Target, a bacterial GCN5 family acetyltransferase: MRTGVDRADDGDTRVRPGTEDDLEELTRIYNHYIVETPITFDVEPLTVDQRRPWLESHPGRGPHRLLVAEEGGKILGYATSSPFRPKPAYSTSVETSVYLAPEHVGRGVGGLLYTSLFEVLEQEDVHLALAGVALPNEASERLHLRFGFRPVGVYEEVGRKFGRFWDVAWFQKTLAP

Starting design, a 79-residue minibinder: MSGAEEIALFRRALEHAERQEIDEALAVLQELTDKQGEESIARLYYARVLWLKENGEEISPFMLEIMREMLERIKARHA

The two are predicted to dock like this:
């Protein structure tokens, strides 16, 4: 008595909500960018326990989400929407981010993640998405322009990491007409 | 800790890092951290290099570049 169901076709990339089971790998991905790049302004690698509050701040409903791209059980990357600022009048504005596992860059995964994220956010009380892109980062700039963000300005030398100052370009996208 | 001692220890950590002698680099960064206290820049380099070791990665050319630049800043601070 064998079912004919086999997972031979199960290699396609899918995007789904992130869960506690993902946290170790999501932390590893983020730590790569902490250690090797200016793309995030965190400066010291995080433990899984230190990252858990971040996971918990992205529940499966509402305007603050965590989506994970996976293929064959491997996490390829993740995207989030988070509060832009804490004051209540900002509640319809979110900050979005995308991080890709470094071994899986250049495969269009950022686009899959943002497609899914903005589909989910369309169902929420979100009017504006903002993204800060530490420069230089041409891939991120192209991704944001492709998804309908427009540049709004550059904060020059706004962060210091690795003993150097880094600029952050800001982009925004209106979600509701 | 004297400026000369800080320069010498950070230079030794960098020399080990350039040779991919990761355990030796960590030991020197730990010694420097112990002498400088909790807000030591060496502690940040220790944490980064330790993470690379725990993930089976080599010290990248970028990390070596920023360590070289940091040594020059340390030297300038004590010039």
């Amino acid at each position: 008595m064998r079912t004919g169901v086999d997972r031979a076709d199960d290699g396609d990339t899918r995007v789904r909500p992130g869960t506690e089971d993902d946290l170790e790998e999501l932390t590893r991905i983020y730590n790569h960018y902490i250690v090797e790049t200016p793309i995030t302004f965190d400066v010291e690698p995080l433990t899984v326990d230190q990252r858990r509050p971040w996971l918990e701040s992205h529940p499966g409903r509402g305007p603050h989400r965590l989506l994970v791209a996976e293929e064959g059980g491997k996490i390829l990357g993740y995207a989030t929407s988070s509060p832009f600022r804490p004051k209540p009048a900002y509640s319809t504005s979110v900050e979005t981010s995308v991080y890709l596992a470094p071994e899986h860059v250049g495969r269009g995964v950022g686009g899959l993640l943002y497609t899914s994220l903005f589909e989910v956010l369309e169902q929420e009380d979100v009017h504006l998405a903002l993204a800060g892109v530490a420069l230089p980062n041409e891939a991120s700039e192209r991704l944001h322009l492709r998804f309908g963000f427009r540049p709004v300005g550059v904060y020059e030398e706004v962060g210091r990491k690795f003993g150097r100052f880094w600029d952050v370009a800001w982009f925004q996208k209106t979600l509701a007409p | 800790m004297s400026g000369a001692e800080e320069i010498a220890l950070f230079r030794r950590a960098l020399e080990h890092a350039e040779r991919q002698e990761i355990d030796e680099a960590l030991a020197v960064l730990q010694e420097l951290t112990d002498k400088q206290g909790e807000e030591s820049i060496a502690r940040l380099y220790y944490a980064r290099v330790l993470w690379l070791k725990e993930n089976g990665e080599e010290i990248s050319p970028f990390m070596l570049e920023i360590m070289r630049e940091m040594l020059e800043r340390i030297k300038a601070r004590h010039a």

The site on the target combined a helical surface (R28, N31, H32, V35, E36), loop residues V43, E44, P45, F162 and G163, and the strand residue R164. From binder helix 3, W51 lay against the target's helical surface, R48 reached target V35, V43 and F162, and R43 paired with target E44. From binder helix 4, F62 and I66 met target F162, while E65 and E69 formed salt bridges with target R164.

All structures and outcomes here were computed, and none was measured. Each trial added mutations to the incumbent, the best design so far, and was compared with it. Mutations were carried forward only when the variant became the new incumbent.

## Trial 1: Positions 43, 65, 73

Changing R to A at position 43, E to K at 65 and R to M at 73 was predicted to diminish binding greatly. The original residues had formed salt bridges with target E44 and R164 and a hydrogen bond to the backbone of target G163. The replacements could not supply these, but with no reliable model of the complex, the cause remained uncertain.

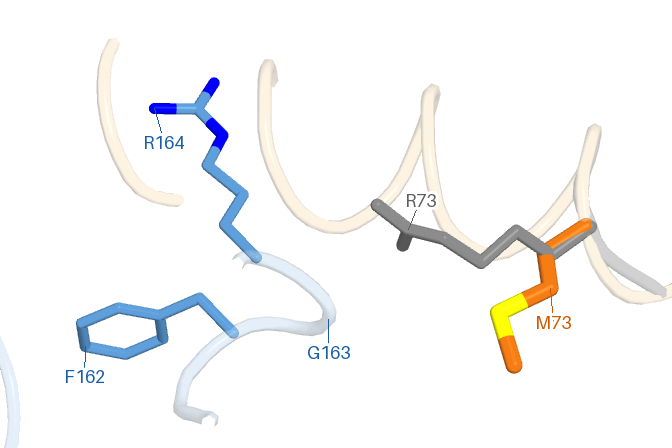
R to M at 73, overlaid on the earlier pose near target F162, G163 and R164, with the old side chain gray, the new orange and the target's residues blue. In every panel, a dashed line is a polar contact in that particular model; the text goes by what most predictions agree on, which may be fewer bonds.

## Trial 2: Positions 51, 53, 66

With W to F at position 51, K to E at 53 and I to V at 66, the design ranked far worse. Binder W51 had spanned target R28, N31, H32, V35 and P45, I66 had touched target F162, and K53 had lacked a steady partner. A smaller ring at 51 may have covered too little surface, though the variant could not be placed confidently.

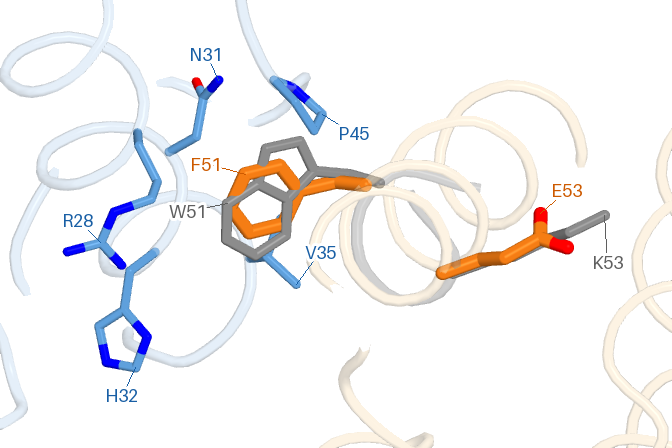
W to F at 51 and K to E at 53, with target R28, N31, H32, V35 and P45.

## Trial 3: Positions 47, 65, 69

After A to E at position 47, E to F at 65 and E to D at 69, the modelled interaction got much weaker. No dependable pose emerged. Binder A47 had rested against target E44, so a glutamate there plausibly met repulsion. Of the acids paired with target R164, one was removed and the other shortened.

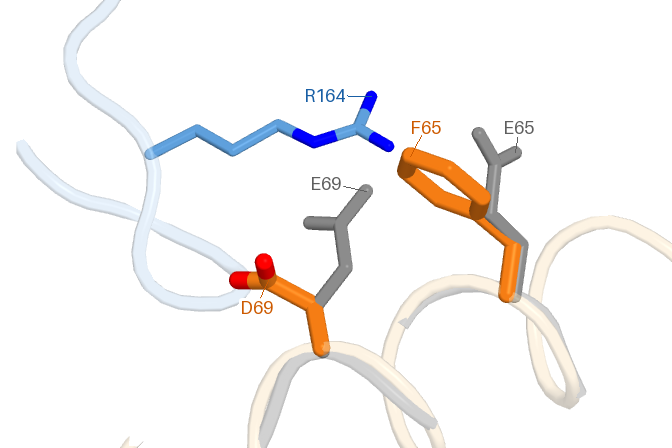
E to F at 65 and E to D at 69, overlaid on the earlier pose beside target R164.

## Trial 4: Positions 43, 60, 65

The variant with R to Y at position 43, S to T at 60 and E to W at 65 underperformed badly in silico. Uncharged aromatics replaced the salt bridge partners of target E44 and R164, and the loop serine that had hydrogen-bonded to target E36 gained a methyl group. The new geometry was too uncertain to show which mattered.

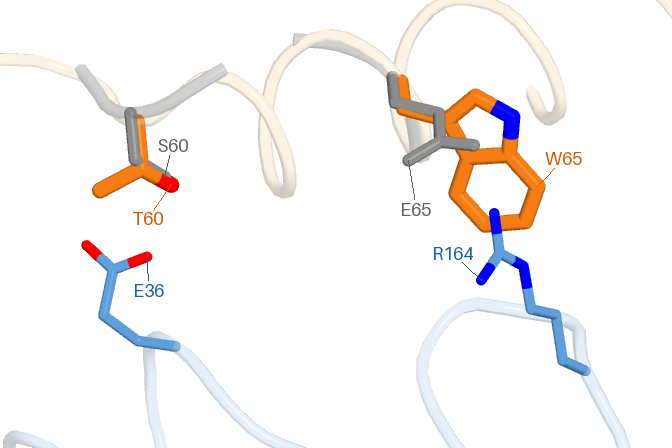
E to W at 65 and S to T at 60, overlaid on the earlier pose with target E36 and R164.

## Trial 5: Positions 47, 48, 69

Mutating A to F at position 47, R to Y at 48 and E to Q at 69 made the design rank far worse. Binder R48 had lain against target V35 and F162 while hydrogen-bonding to the backbone of target V43. Adjacent rings at 47 and 48 may have crowded this region, and binder Q69 lacked the charge to pair with target R164. No trustworthy pose was available to check either idea.

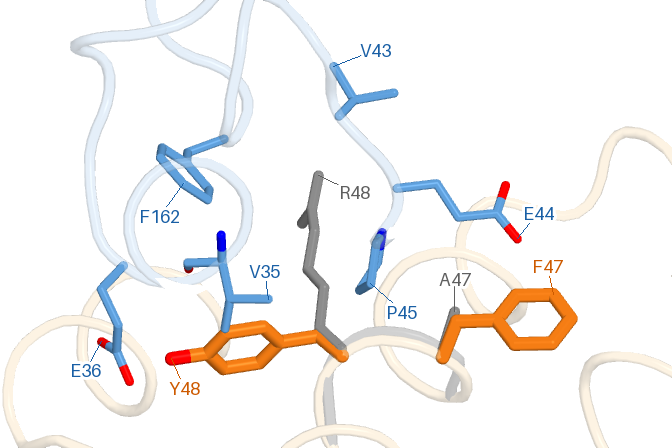
R to Y at 48 and A to F at 47, overlaid on the earlier pose near target V35, V43, E44 and F162.

## Trial 6: Positions 66, 70, 78

Changing I to V at position 66, M to E at 70 and H to N at 78 was predicted to boost binding greatly, and this variant became the incumbent. Binder V66 kept the hydrophobic contact with target F162, while positions 70 and 78 had no steady target contact before or after. Binder R73 even lost its hydrogen bond to target G163. The contacts did not explain the gain, and no single mutation could be credited.

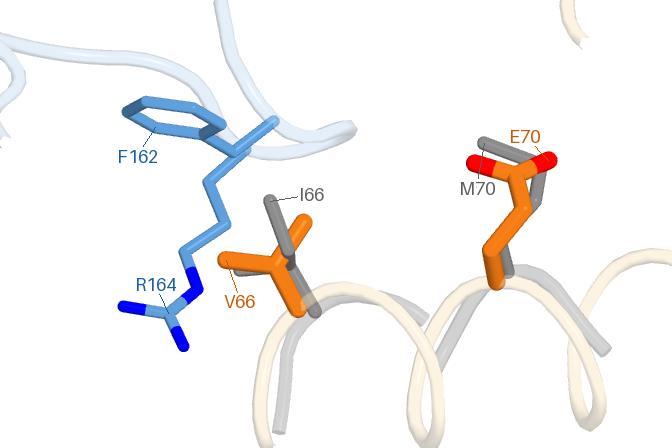
I to V at 66 and M to E at 70, with target F162 and R164.

## Trial 7: Positions 1, 47, 48

With M to S at position 1, A to L at 47 and R to Y at 48, the modelled interaction got weaker. Binder position 1 made no steady contact, and L47 still touched target E44. Binder Y48 kept arginine's contacts, including the backbone hydrogen bond, and added target P45. No lost contact accounted for the decline, although arginine's charge may have suited this acidic neighbourhood.

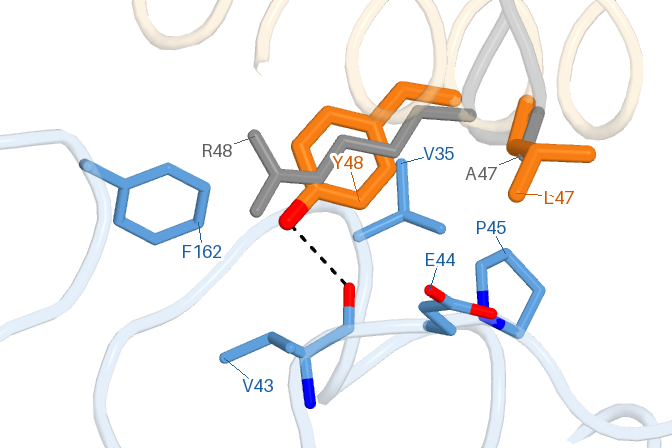
R to Y at 48 and A to L at 47, with target V35, V43, E44, P45 and F162.

## Trial 8: Positions 47, 48, 55

The combination of A to V at position 47, R to I at 48 and N to Q at 55 ranked far worse. Binder V47 gained target P45, but I48 retained only target V35, losing F162 and the hydrogen bond to V43. Binder L44 also lost target V43, and Q55 only grazed target R28, against which N55 had rested. A short, branched residue at 48 probably lacked the reach to span the site.

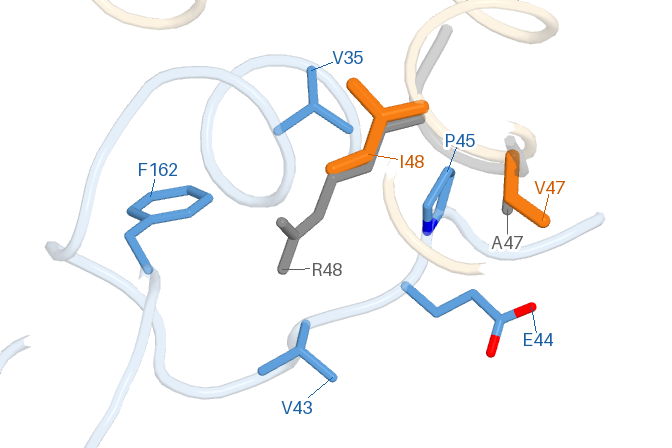
R to I at 48 and A to V at 47, with target V35, V43, E44, P45 and F162.

## Trial 9: Positions 43, 48, 66

Together, R to L at position 43, R to M at 48 and V to K at 66 were predicted to diminish binding sharply. The mutations removed the side chains that had bonded to target E44 and the V43 backbone, and put a charge where valine had met target F162. Any of these could have hurt, and the bound arrangement was unresolved.

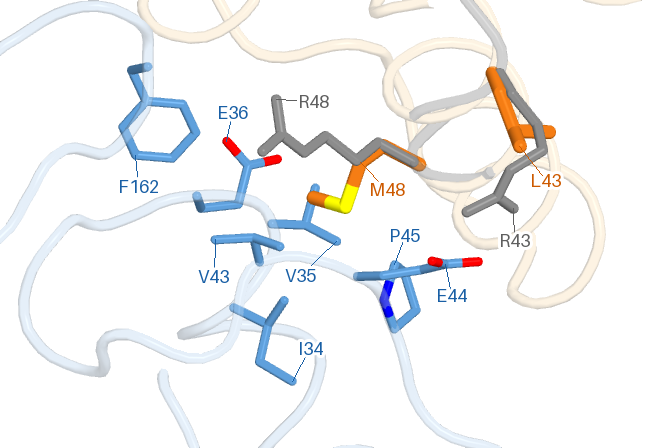
R to M at 48 and R to L at 43, overlaid on the earlier pose near target V35, V43, E44 and F162.

## Trial 10: Positions 44, 51, 62

A design carrying L to R at position 44, W to H at 51 and F to W at 62 underperformed heavily in silico. It had no reliable pose. Binder L44 had nestled against target V43 and E44, and F62 against target E36 and F162. Histidine, smaller and more polar than tryptophan, may have been unable to reproduce the broad contact of binder W51.

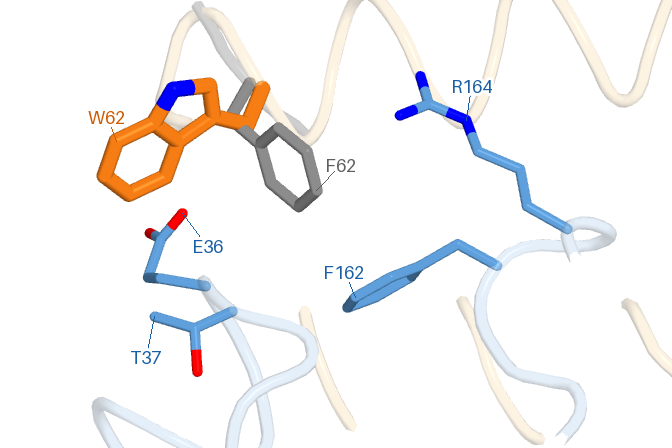
F to W at 62, overlaid on the earlier pose near target E36, T37, F162 and R164.

## Trial 11: Positions 44, 52, 62

Following L to M at position 44, L to V at 52 and F to W at 62, the modelled interaction became far weaker. Binder L52 had touched target V35, which a shorter valine might struggle to reach. Tryptophan at 62 again appeared in a variant that could not be placed, suggesting limited room there, although it was never tested alone.

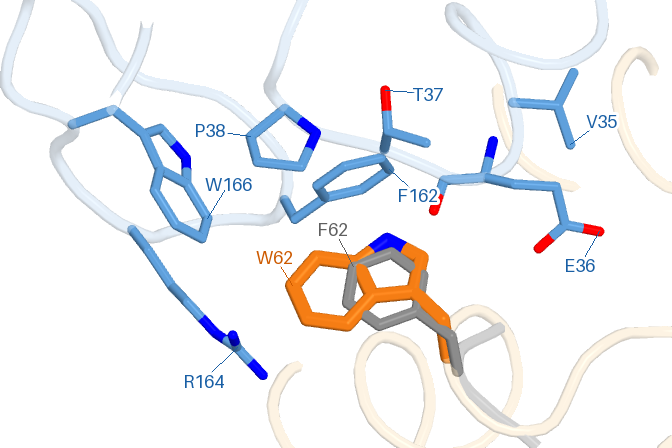
F to W at 62, overlaid on the earlier pose near target E36, T37, P38, F162 and W166.

## Trial 12: Positions 55, 57, 62

With N to M at position 55, E to K at 57 and F to N at 62, the variant ranked much worse. Binder E57 had sat near the like charge of target E36, so reversing it could have eased repulsion. Losing the ring against target F162, or altering the contact with target R28, may have outweighed any relief, but the pose was too uncertain to tell.

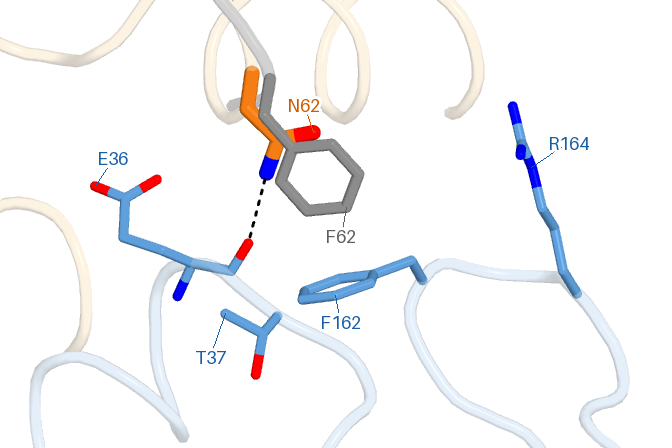
F to N at 62, with target E36, T37, F162 and R164.

## Trial 13: Positions 35, 47, 57

Mutating K to L at position 35, A to L at 47 and E to K at 57 left predicted binding about unchanged, and the incumbent stayed. Binder position 35 had no steady partner, and L47 added target P45. Binder K57 traded one like-charge neighbour, target E36, for another, target R28. Meanwhile binder R48 lost its backbone hydrogen bond, and W51 lost target R28.

Gains and losses may have cancelled. The tolerance of binder L47 and K57 here also cast suspicion on the other mutations of trials 7 and 12, particularly those at 48 and 62.

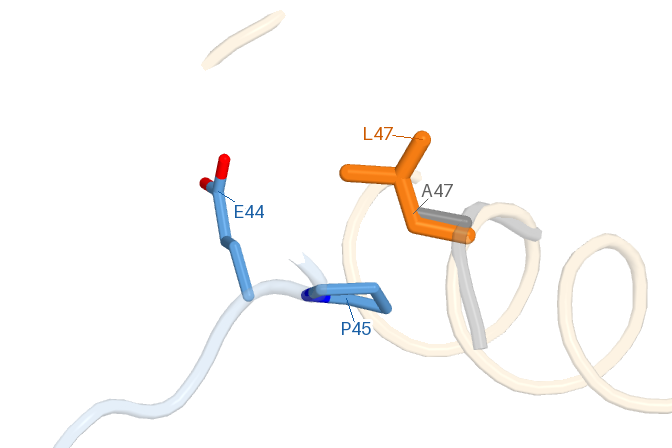
A to L at 47, with target E44 and P45.

## Trial 14: Positions 52, 69, 73

The mutations L to V at position 52, E to T at 69 and R to Y at 73 were predicted to diminish binding substantially. Each cost the binder contact: V52 scarcely reached target V35, T69 lost the salt bridge to target R164, and Y73 no longer touched target G163. Both reach and charge plausibly mattered, though their shares could not be separated.

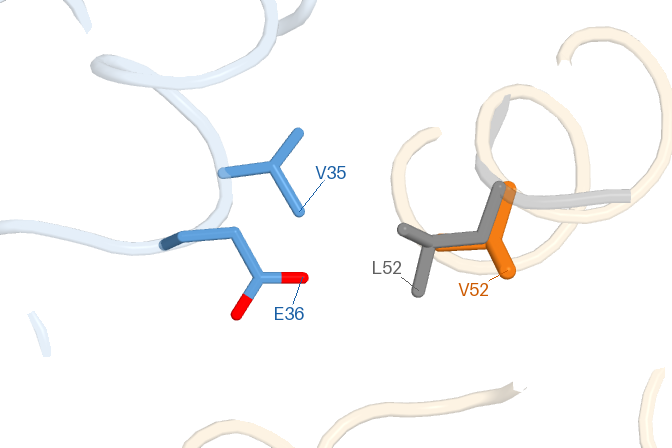
L to V at 52, with target V35 and E36.

## Trial 15: Positions 41, 50, 65

The variant with I to E at position 41, L to K at 50 and E to Q at 65 outperformed the incumbent in silico and replaced it. Binder positions 41 and 50 made no steady target contact in either design, and Q65 gave up a salt bridge with target R164, so the contacts offered no explanation. Charged residues may have suited positions outside the interface, and binder E69 may have been partner enough for target R164.

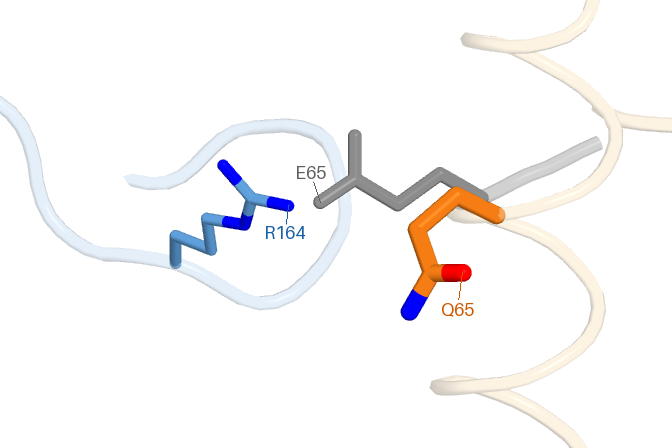
E to Q at 65, with target R164.

## Trial 16: Positions 47, 48, 73

After A to H at position 47, R to W at 48 and R to T at 73, the design ranked far worse. No convincing pose was found. As in trial 5, neighbouring rings may have fitted poorly where alanine had met target E44 and flexible arginine had reached the target's V43 backbone. Threonine may also have been too short to touch target G163.

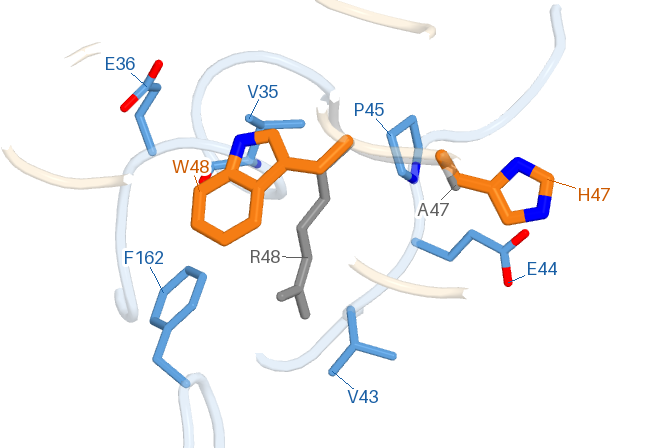
R to W at 48 and A to H at 47, overlaid on the earlier pose near target V35, V43, E44 and F162.

## Trial 17: Positions 51, 52, 55

With W to S at position 51, L to N at 52 and N to Y at 55, the modelled interaction got much weaker. Binder N55 had only brushed target R28 in this incumbent, whereas W51 and L52 had both covered target V35. Small polar replacements probably dismantled that hydrophobic patch, though the new contacts could not be established.

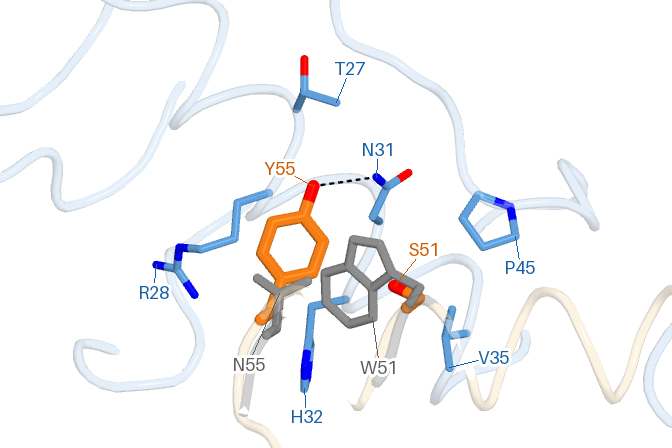
W to S at 51 and N to Y at 55, with target R28, N31, H32, V35 and P45.

## The final design and what the target favored

The best design came from trial 15 and ranked far better than the start. It carried I to V at 66, M to E at 70 and H to N at 78 from trial 6, plus I to E at 41, L to K at 50 and E to Q at 65.

Final sequence: MSGAEEIALFRRALEHAERQEIDEALAVLQELTDKQGEESEARLYYARVKWLKENGEEISPFMLQVMREELERIKARNA

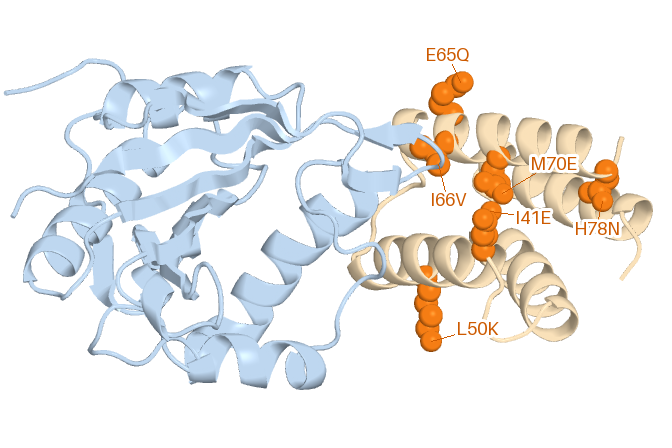
The final complex, with the target pale blue, the binder pale orange and side chains that differ from the start as orange spheres.

Because mutations always came in groups, preferences at single positions remained inferences. The predictions favored a hydrophobic centre on the binder: a broad aromatic, W51, against the target's helical surface and P45; L52 and M63 on target V35; L44 on target V43; and F62 with a small aliphatic residue, V66, on target F162. Around it, the better designs kept the long, positive R48 reaching the target's V43 backbone, R43 paired with target E44, S60 hydrogen-bonded to target E36, and E69 paired with target R164. The salt bridge from binder position 65 and the hydrogen bond from 73 appeared dispensable.

The predictions disfavored combinations that shrank binder residues 51 or 52, replaced R43, R48, F62 or E69, or put a ring or an acid at 47 or a lysine at 66. They favored keeping the central contacts, with conservative changes at the interface and more polar residues outside it.